Antibody Fv edits against a Streptomyces DUF4303 domain-containing protein

The binder, an antibody Fv, covered a surface of a Streptomyces DUF4303 domain-containing protein made up of a strand, the loop that follows it, and parts of two helices. The heavy chain lay over one helix, the strand and the loop, and the light chain lay along the helix that comes after the loop. All structures and changes in binding described here were predicted by computation, and none was observed in an experiment.

Target sequence: MSFDWAGLEQAVQDQLTGFVRRMRAEHPDDRLYAAALHAFHAETGSVIAWPLVGVAGERAVASAAGDRFTPGELRWSPADWPWQLDPGPAEDAWAARLEEAATADGGRRWEPVHARYLRTVVPPCPWARAPAS

Starting design: VH: EVQLQESGPSLVKPSQTLSLTCSVTGDSIIYYYQSWIRKFPGNKLEYMGYIKFNGSTEYHPSLKSRISITRDTSKNQHYLQLSSVTTEDTATYYCANSRMEYWGEGTLVTVSA VL: DIVLTQSPATLSVTPGDSVSLSCRASQSVLKLLHWYQQKSHESPRLLIKYASTLMSGIPSRFSGSGSGTDFTLSINSVETEDFGMYFCQQSFSDLFTFGGGTKLEIK

Structure prediction before any mutation:
């Protein structure tokens, strides 16, 4: 009945590294400087959705900013980065199992499970933990 | 405002290879996988398989020897090939995104001598 | 393979009736069960994802419930635009599968 936190952590790392590798392969002329999970806020106390992954390249972010914003305005805003990956079936299954664990015991498990989830998916410095370019 | 559109021949002869293209517009999100689905006469849906963001594929076991899903990311297209077709492959073919929120319009492919 | 069994195969109803459509999975799919509507000459349209989450733009008369193996799509006060085919689909396994469908038709 204990939740597989090590498996969850591995799933996060596999998703991040897989998407970074794809973006390097598809955009060899760009310098990737960040990768982050985002949009992982729970809805009202009973729903967990697996987050999106964003990857930032120097050229891609500058191009997305255009004339309306400076590249600095978008540099550390994952939701606004041009390269985004939605979750897949494996991630959806992890989110479903996590939600089940968090809503167990009449909802008393929500806060401790959700807090552990955030610690597992939000490292202290997401950029510092990304693979070297 | 994502749009998916299938294209390819509407008539294929038995034993030939069915080849379809899915073109995707209006979205900057990289979908985890891109899917092919078909609907037979009689309203039965079959999930044929997908190609993941990393290029790997998963196929329906009954099709595994005959199916190939590939992509060209520079054109934002993905492709279905189904070899050695028979009249039982007559169906409307759809492409869809990973969550199947967005589907193409579908294309009827008839397999007939 | 995870088999999804939908029942009934056909529901004949008058507009204004409330109905429930059943989908049973051959093994637990957790909440990874989704409902689609397909009207004549249209592509399938996702109504409900993850058993109970109503998609944006879908009328509130549609609702979904269940988890594990037994799932229900409910339509409160059927409207004429609701007639057509309804399919369930699981995304728990690497091989997604659809149910056989329920035809909702006018009595």
């Amino acid at each position: 009945m204990s939740f597989d936190w090590a498996g969850l952590e591995q799933a996060v790392q596999d998703q991040l590294t897989g998407f970074v590798r794809r973006m390097r392969a598809e955009h060899p002329d760009d310098r990737l400087y960040a990768a982050a999970l985002h949009a992982f806020h729970a809805e009202t106390g009973s729903v967990i959705a697996w987050p999106l992954v964003g990857v930032a390249g120097e050229r891609a972010v500058a191009s997305a900013a255009g004339d309306r914003f400076t590249p600095g305005e978008l540099r550390w805003s994952p939701a606004d980065w041009p390269w985004q990956l939605d979750p897949g079936p494996a991630e959806d299954a992890w989110a479903a199992r996590l939600e089940e664990a968090a809503t167990a015991d009449g909802g008393r498990r929500w806060e401790p499970v959700h807090a552990r989830y955030l610690r597992t998916v939000v490292p202290p410095c997401p950029w510092a933990r990304a693979p070297a370019s | 405002e994502v749009q998916l559109q299938e294209s390819g021949p509407s008539l294929v002869k038995p034993s030939q290879t069915l080849s379809l293209t899915c073109s995707v517009t209006g979205d900057s999100i990289i979908y985890y996988y891109q899917s092919w689905i078909r609907k037979f006469p009689g309203n039965k849906l079959e999930y044929m398989g997908y190609i993941k963001f990393n290029g790997s594929t998963e196929y329906h076991p009954s099709l595994k020897s005959r199916i190939s899903i590939t992509r060209d990311t520079s054109k934002n297209q993905h492709y279905l090939q189904l070899s050695s077709v028979t009249t039982e492959d007559t169906a409307t073919y759809y492409c869809a995104n990973s969550r199947m929120e967005y589907w193409g319009e579908g294309t009827l492919v008839t397999v007939s001598a | 393979d995870i088999v999804l069994t939908q029942s009934p195969a056909t529901l004949s109803v008058t507009p204004g009736d409330s109905v429930s459509l059943s989908c049973r999975a051959s093994q637990s799919v957790l909440k990874l069960l989704h409902w689609y509507q397909q009207k004549s000459h249209e592509s399938p349209r996702l109504l409900i994802k993850y058993a109970s989450t109503l998609m944006s733009g879908i009328p509130s008369r549609f609702s979904g419930s269940g988890s594990g193996t037994d799932f229900t799509l409910s339509i409160n006060s059927v409207e004429t635009e609701d007639f057509g085919m309804y399919f369930c689909q699981q995304s728990f396994s690497d091989l997604f599968t659809f149910g056989g469908g329920t035809k909702l038709e006018i009595k």

Binder residues carry H: for the heavy chain or L: for the light chain, and residues without a prefix belong to the target. Numbering runs sequentially along each chain.

In the starting design, CDR-H1 followed the target from Gln84 to Glu91, and H:Phe53 of CDR-H2 rested against Gly18, Phe19 and Leu85. H:Arg99 of CDR-H3 and L:Tyr50 of CDR-L2 both reached Asp92, while CDR-L1 touched the helix between Asp92 and Glu99. Each mutant was made from the working design, meaning the best design up to that point, and was compared with it.

The L:L30V mutant, in CDR-L1, ranked lower than the starting design. L:Leu30 had rested against Ala96 and Arg97, whereas the valine version could not be placed reliably on the target. Valine is also hydrophobic, but it is shorter and branches closer to the backbone, so it may have lacked the reach to cover this part of the helix.

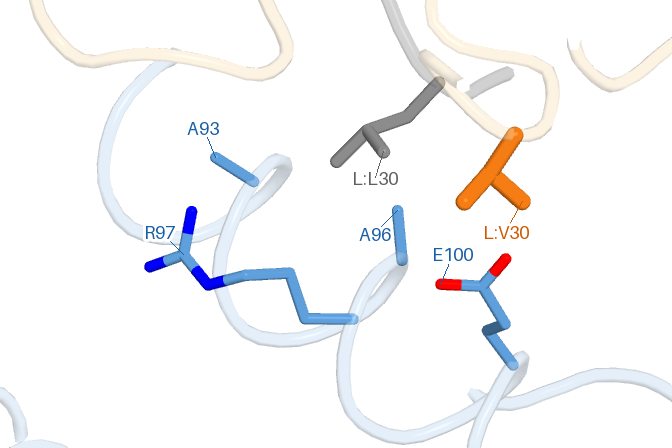
The L:L30V edit, with the old side chain in gray, the new one in orange, and target residues Ala93, Ala96, Arg97 and Glu100 in blue. These views use one predicted model apiece and draw its polar contacts as dashes; the text counts only contacts that most of the models share.

In the same loop, L:L32M was predicted to impair binding severely. L:Leu32 had sat against Asp92, Ala93 and Ala96, where the small alanine side chains allow a close approach to the helix. The mutant gave no dependable binding geometry to inspect. A plausible reading is that branched leucine fitted this shallow surface better than the longer, more flexible methionine.

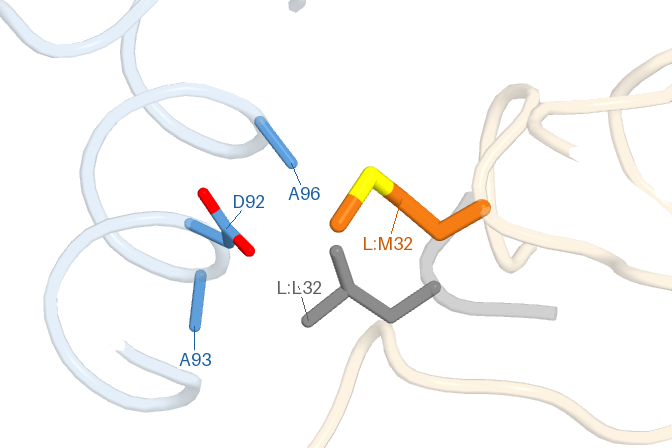
The L:L32M edit beside target residues Asp92, Ala93 and Ala96.

The CDR-H3 edit H:R99F was computed to be strongly unfavorable. H:Arg99 had lain against Pro87 and formed a salt bridge with Asp92, and with phenylalanine the position of the Fv became uncertain. An aromatic ring can pack against proline but cannot pair with a carboxylate, so the missing positive charge was a likely cause.

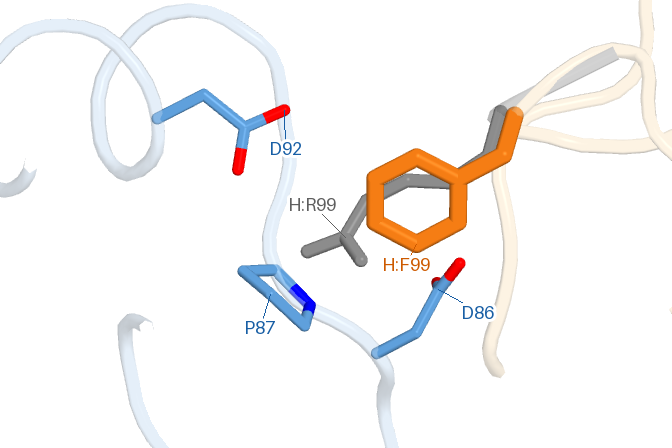
The H:R99F mutant laid onto the earlier design's pose, with target residues Asp86, Pro87 and Asp92.

The combination H:Y31R + H:S98Y + L:D94Y was predicted to improve binding, and all three edits entered the working design. In CDR-H1, H:Tyr31 had only grazed Leu85 and Asp86. H:Arg31 lay along Gln84, Leu85 and Asp86, and it held Asp86 through both a salt bridge and a hydrogen bond between backbones. In CDR-H3, H:Ser98 had been hydrogen-bonded to Asp86, whereas the larger H:Tyr98 covered Gly88 and Pro89 and bonded to Asp92. Position L:94, in CDR-L3, made no lasting contact before or after.

Other contacts shifted as well. H:Tyr50 came against Pro89, and H:Ile30 gained Glu26 while losing its contacts with Phe19 and Arg22 and its backbone hydrogen bond to Gln84. A positive charge and a hydroxyl-bearing ring seem well suited to this acidic, proline-containing stretch, but the gain could not be assigned to any one of the three edits.

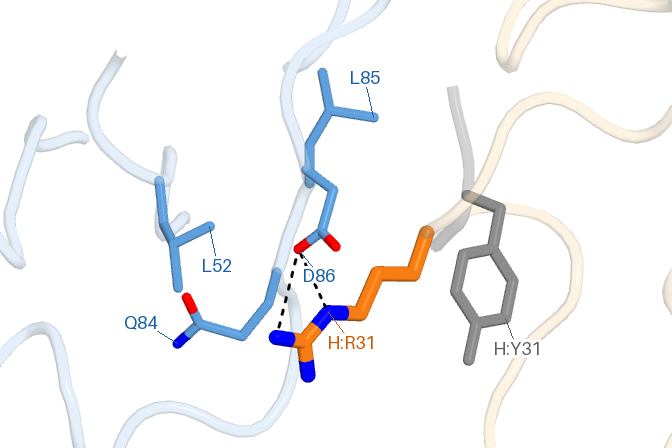
The H:Y31R edit with target residues Leu52, Gln84, Leu85 and Asp86.

With H:I30R, in CDR-H1, the design ranked far lower. H:Ile30 had been touching Met23 and Glu26. The arginine kept Met23 and made a salt bridge with Glu26, and H:Arg99 gained a hydrogen bond to the backbone of Pru87, but H:Arg31 lost its packing against Asp86. These changes did not readily explain so large a drop. The long, charged side chain may have disturbed the loop or been poorly tolerated near Arg22. A new salt bridge was evidently no guarantee of a better prediction.

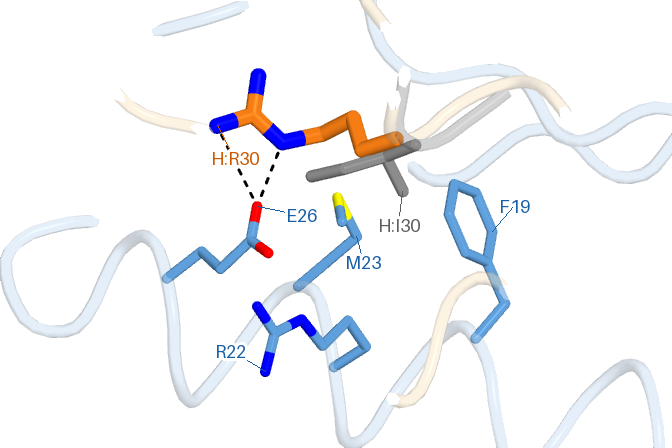
The H:I30R edit among target residues Phe19, Arg22, Met23 and Glu26.

Together, H:Y32H + H:F53Y + H:E58V were predicted to be very harmful. H:Tyr32 of CDR-H1 had leaned on Asp86. In CDR-H2, H:Phe53 had nestled among Gly18, Phe19, Arg22 and Leu85, while H:Glu58 had no stable contact with the target. No trustworthy complex was obtained for the mutant. An added hydroxyl could be costly in the largely nonpolar site of H:Phe53, and histidine offers a smaller ring than tyrosine, but the effects of the three edits could not be separated.

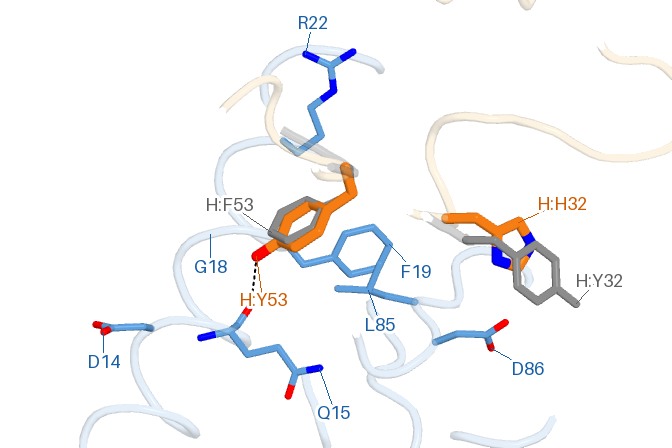
The H:F53Y and H:Y32H edits, with target residues including Gly18, Phe19, Arg22, Leu85 and Asp86.

The L:K31R edit, in CDR-L1, was computed to be highly unfavorable. L:Lys31 had formed a salt bridge with Glu99 in the starting design, although it only brushed that residue in the working design. Arginine preserved the charge, yet the Fv no longer had a well-defined placement. Such a light contact did not account for the result, and it is only a guess that the broader guanidinium group fitted badly here.

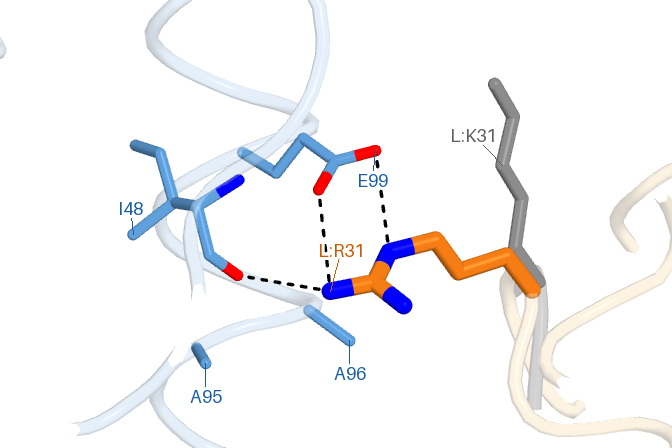
The L:K31R edit near target residues Ile48, Ala95, Ala96 and Glu99.

At the end of CDR-H1, H:Q34L was predicted to be helpful and was carried forward. Neither glutamine nor leucine made a persistent contact with the target, so the interface offered no direct explanation. A hydrophobic side chain here may have packed better within the Fv and steadied the neighboring residues that did touch the target.

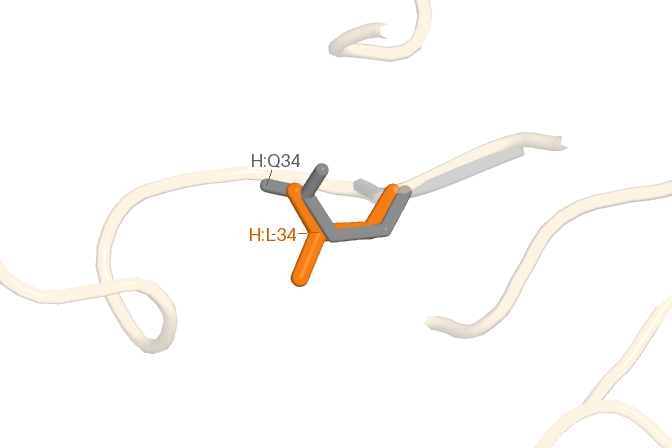
The H:Q34L edit, with no target residue close enough to be drawn.

The H:I30D mutant ranked far below this new working design, in which H:Ile30 lay against Arg22, Met23 and Glu26. The aspartate made none of those contacts and instead sat near Asp86, another negative charge. Lost packing and repulsion probably both contributed. Taken with the arginine mutant, this suggested that the position suited a nonpolar side chain better than a charge of either sign.

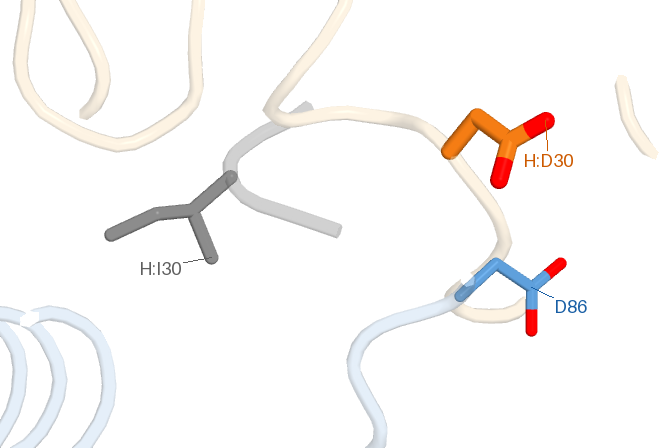
The H:I30D edit and target residue Asp86, with the old binder laid onto the new pose.

The mutant H:I30L + H:Y50E + L:L32R was predicted to impair binding greatly. Beforehand, H:Ile30 had touched Arg22, Met23 and Glu26, H:Tyr50 of CDR-H2 had rested on Pro89, and L:Leu32 had covered Ala93 and Ala96. Afterward, the arrangement of the complex was too uncertain for contacts to be assigned. Two of the edits put charges where side chains had met nonpolar surface, which was a plausible cause, though the change from isoleucine to leucine could also have mattered.

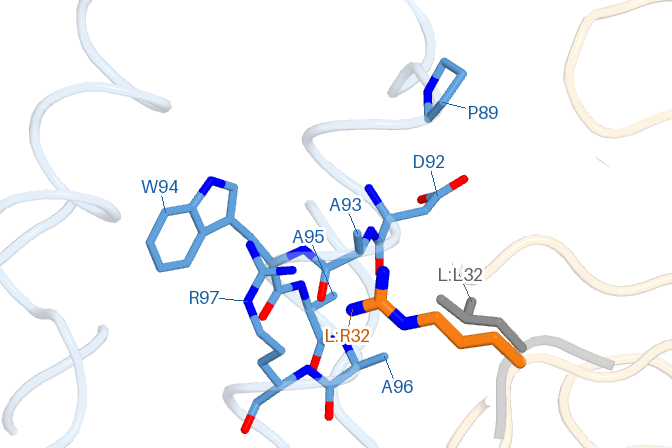
The L:L32R edit, with the mutant laid onto the earlier design's pose, beside target residues including Asp92, Ala93, Ala96 and Arg97.

On its own, H:Y50R was computed to be very unfavorable. It removed the ring that had met Pro89, and the model found no convincing way to seat the mutant. Aromatic faces pack well against proline rings, and neither arginine here nor glutamate in the previous mutant offered one. This edit gave clearer evidence that the tyrosine mattered, because nothing else changed with it.

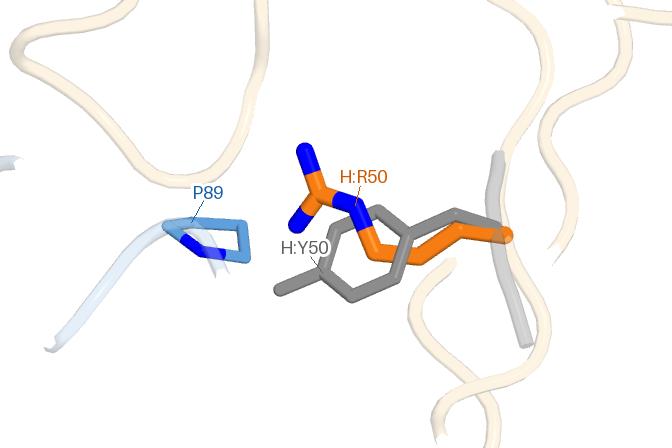
The H:Y50R mutant laid onto the earlier design's pose, with target residue Pro89.

In CDR-H3, H:Y98I ranked much lower than the working design. H:Tyr98 had spanned Gly88, Pro89 and Asp92 and made a hydrogen bond to Asp92, whereas isoleucine kept only Pro89. A new backbone hydrogen bond from H:Phe53 to Arg22 and new packing of L:Lys31 against Glu99 did not compensate. Hydrophobic bulk alone appeared insufficient at a site where tyrosine could both cover the loop and reach the carboxylate.

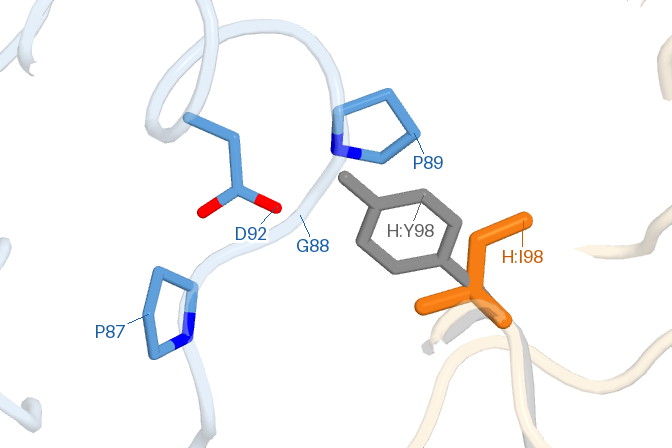
The H:Y98I edit with target residues Pro87, Gly88, Pro89 and Asp92.

The H:M100G edit, also in CDR-H3, was computed to be favorable and joined the working design. Neither residue was in steady contact with the target, so contacts did not explain the gain. Glycine removes bulk and allows more backbone conformations, which may have helped the loop present H:Tyr98 and H:Arg99 to Asp92.

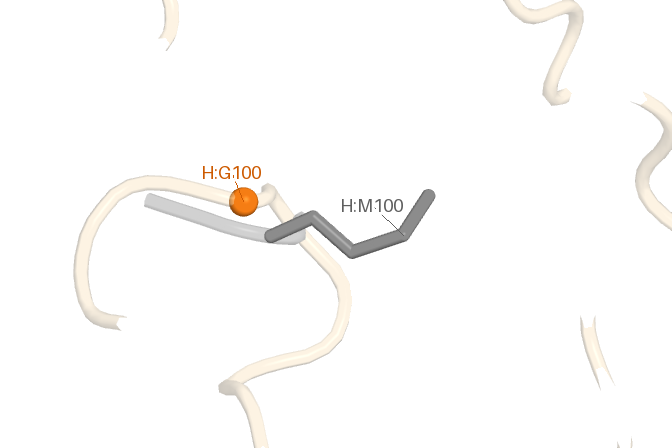
The H:M100G edit, with no target residue near enough to appear.

The H:R99K edit was predicted to be harmless, ranking about level with the working design, which kept its arginine. Lysine reproduced both the contact with Pro87 and the salt bridge with Asp92. Set beside the phenylalanine mutant, this suggested that the position needed a long, positively charged side chain and that either basic residue could serve.

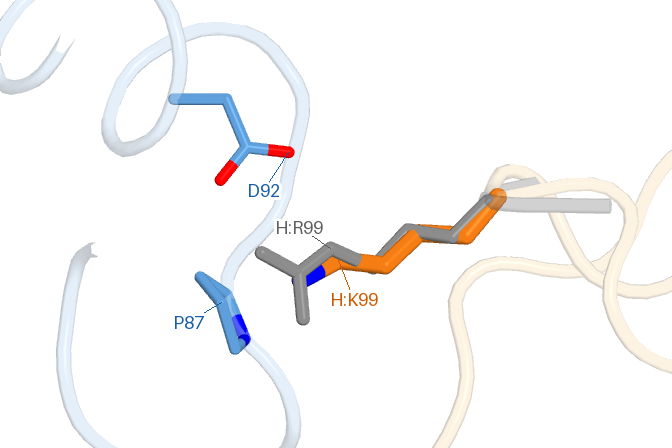
The H:R99K edit beside target residues Pro87 and Asp92.

In CDR-H1, H:Y33R was predicted to be severely harmful. H:Tyr33 had lain over Gly88 and Pro89, and the arginine mutant had no clear binding orientation. As with H:Tyr50, a flat ring probably matched this glycine and proline surface better than a flexible, charged side chain did.

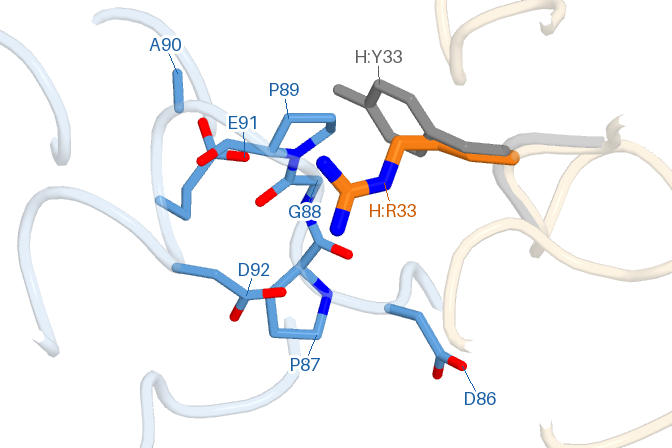
The H:Y33R mutant laid onto the earlier design's pose, with the target stretch from Asp86 to Asp92, including Gly88 and Pro89.

The best design overall carried H:Y31R + H:Q34L + H:S98Y + H:M100G + L:D94Y. It ranked far higher than the starting design, and its interface was predicted with confidence.

Final design: VH: EVQLQESGPSLVKPSQTLSLTCSVTGDSIIRYYLSWIRKFPGNKLEYMGYIKFNGSTEYHPSLKSRISITRDTSKNQHYLQLSSVTTEDTATYYCANYRGEYWGEGTLVTVSA VL: DIVLTQSPATLSVTPGDSVSLSCRASQSVLKLLHWYQQKSHESPRLLIKYASTLMSGIPSRFSGSGSGTDFTLSINSVETEDFGMYFCQQSFSYLFTFGGGTKLEIK

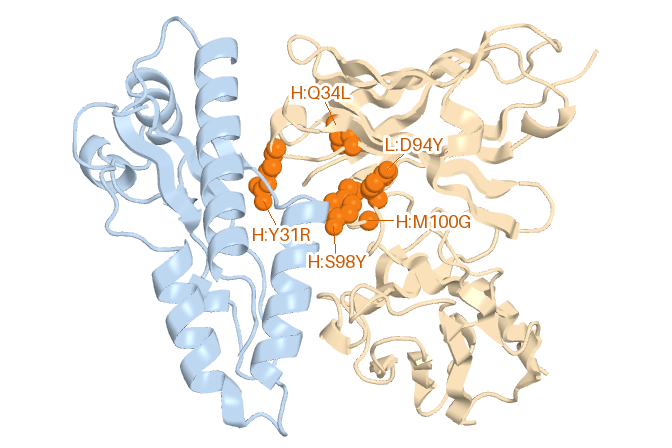
The whole final complex, with the target in pale blue, the binder in pale orange, and the side chains that differ from the start as orange spheres.

The predictions favored a binder that met the stretch from Asp86 to Asp92 with positive charges at the two aspartates and aromatic rings between them. H:Arg31 paired with Asp86, although it was never tested alone, and arginine or lysine at H:99 paired with Asp92. Tyrosines at H:33, H:50 and H:98 gathered around Pro89, with H:Tyr98 and L:Tyr50 also hydrogen-bonding to Asp92. On one flank, the favored design kept nonpolar H:Ile30 against Met23 and Glu26, and H:Phe53 against Phe19 and Leu85. On the other, it kept leucines at L:30 and L:32 around Ala96, and L:Lys31 opposite Glu99. Away from direct contact, leucine at H:34 and glycine at H:100 were preferred.

The predictions argued against a charge at H:30, replacement of the tyrosines around Pro89, and loss of the positive charge at H:99. They also disfavored each conservative edit tried in CDR-L1, where side-chain shape appeared to matter even when charge or hydrophobicity was preserved.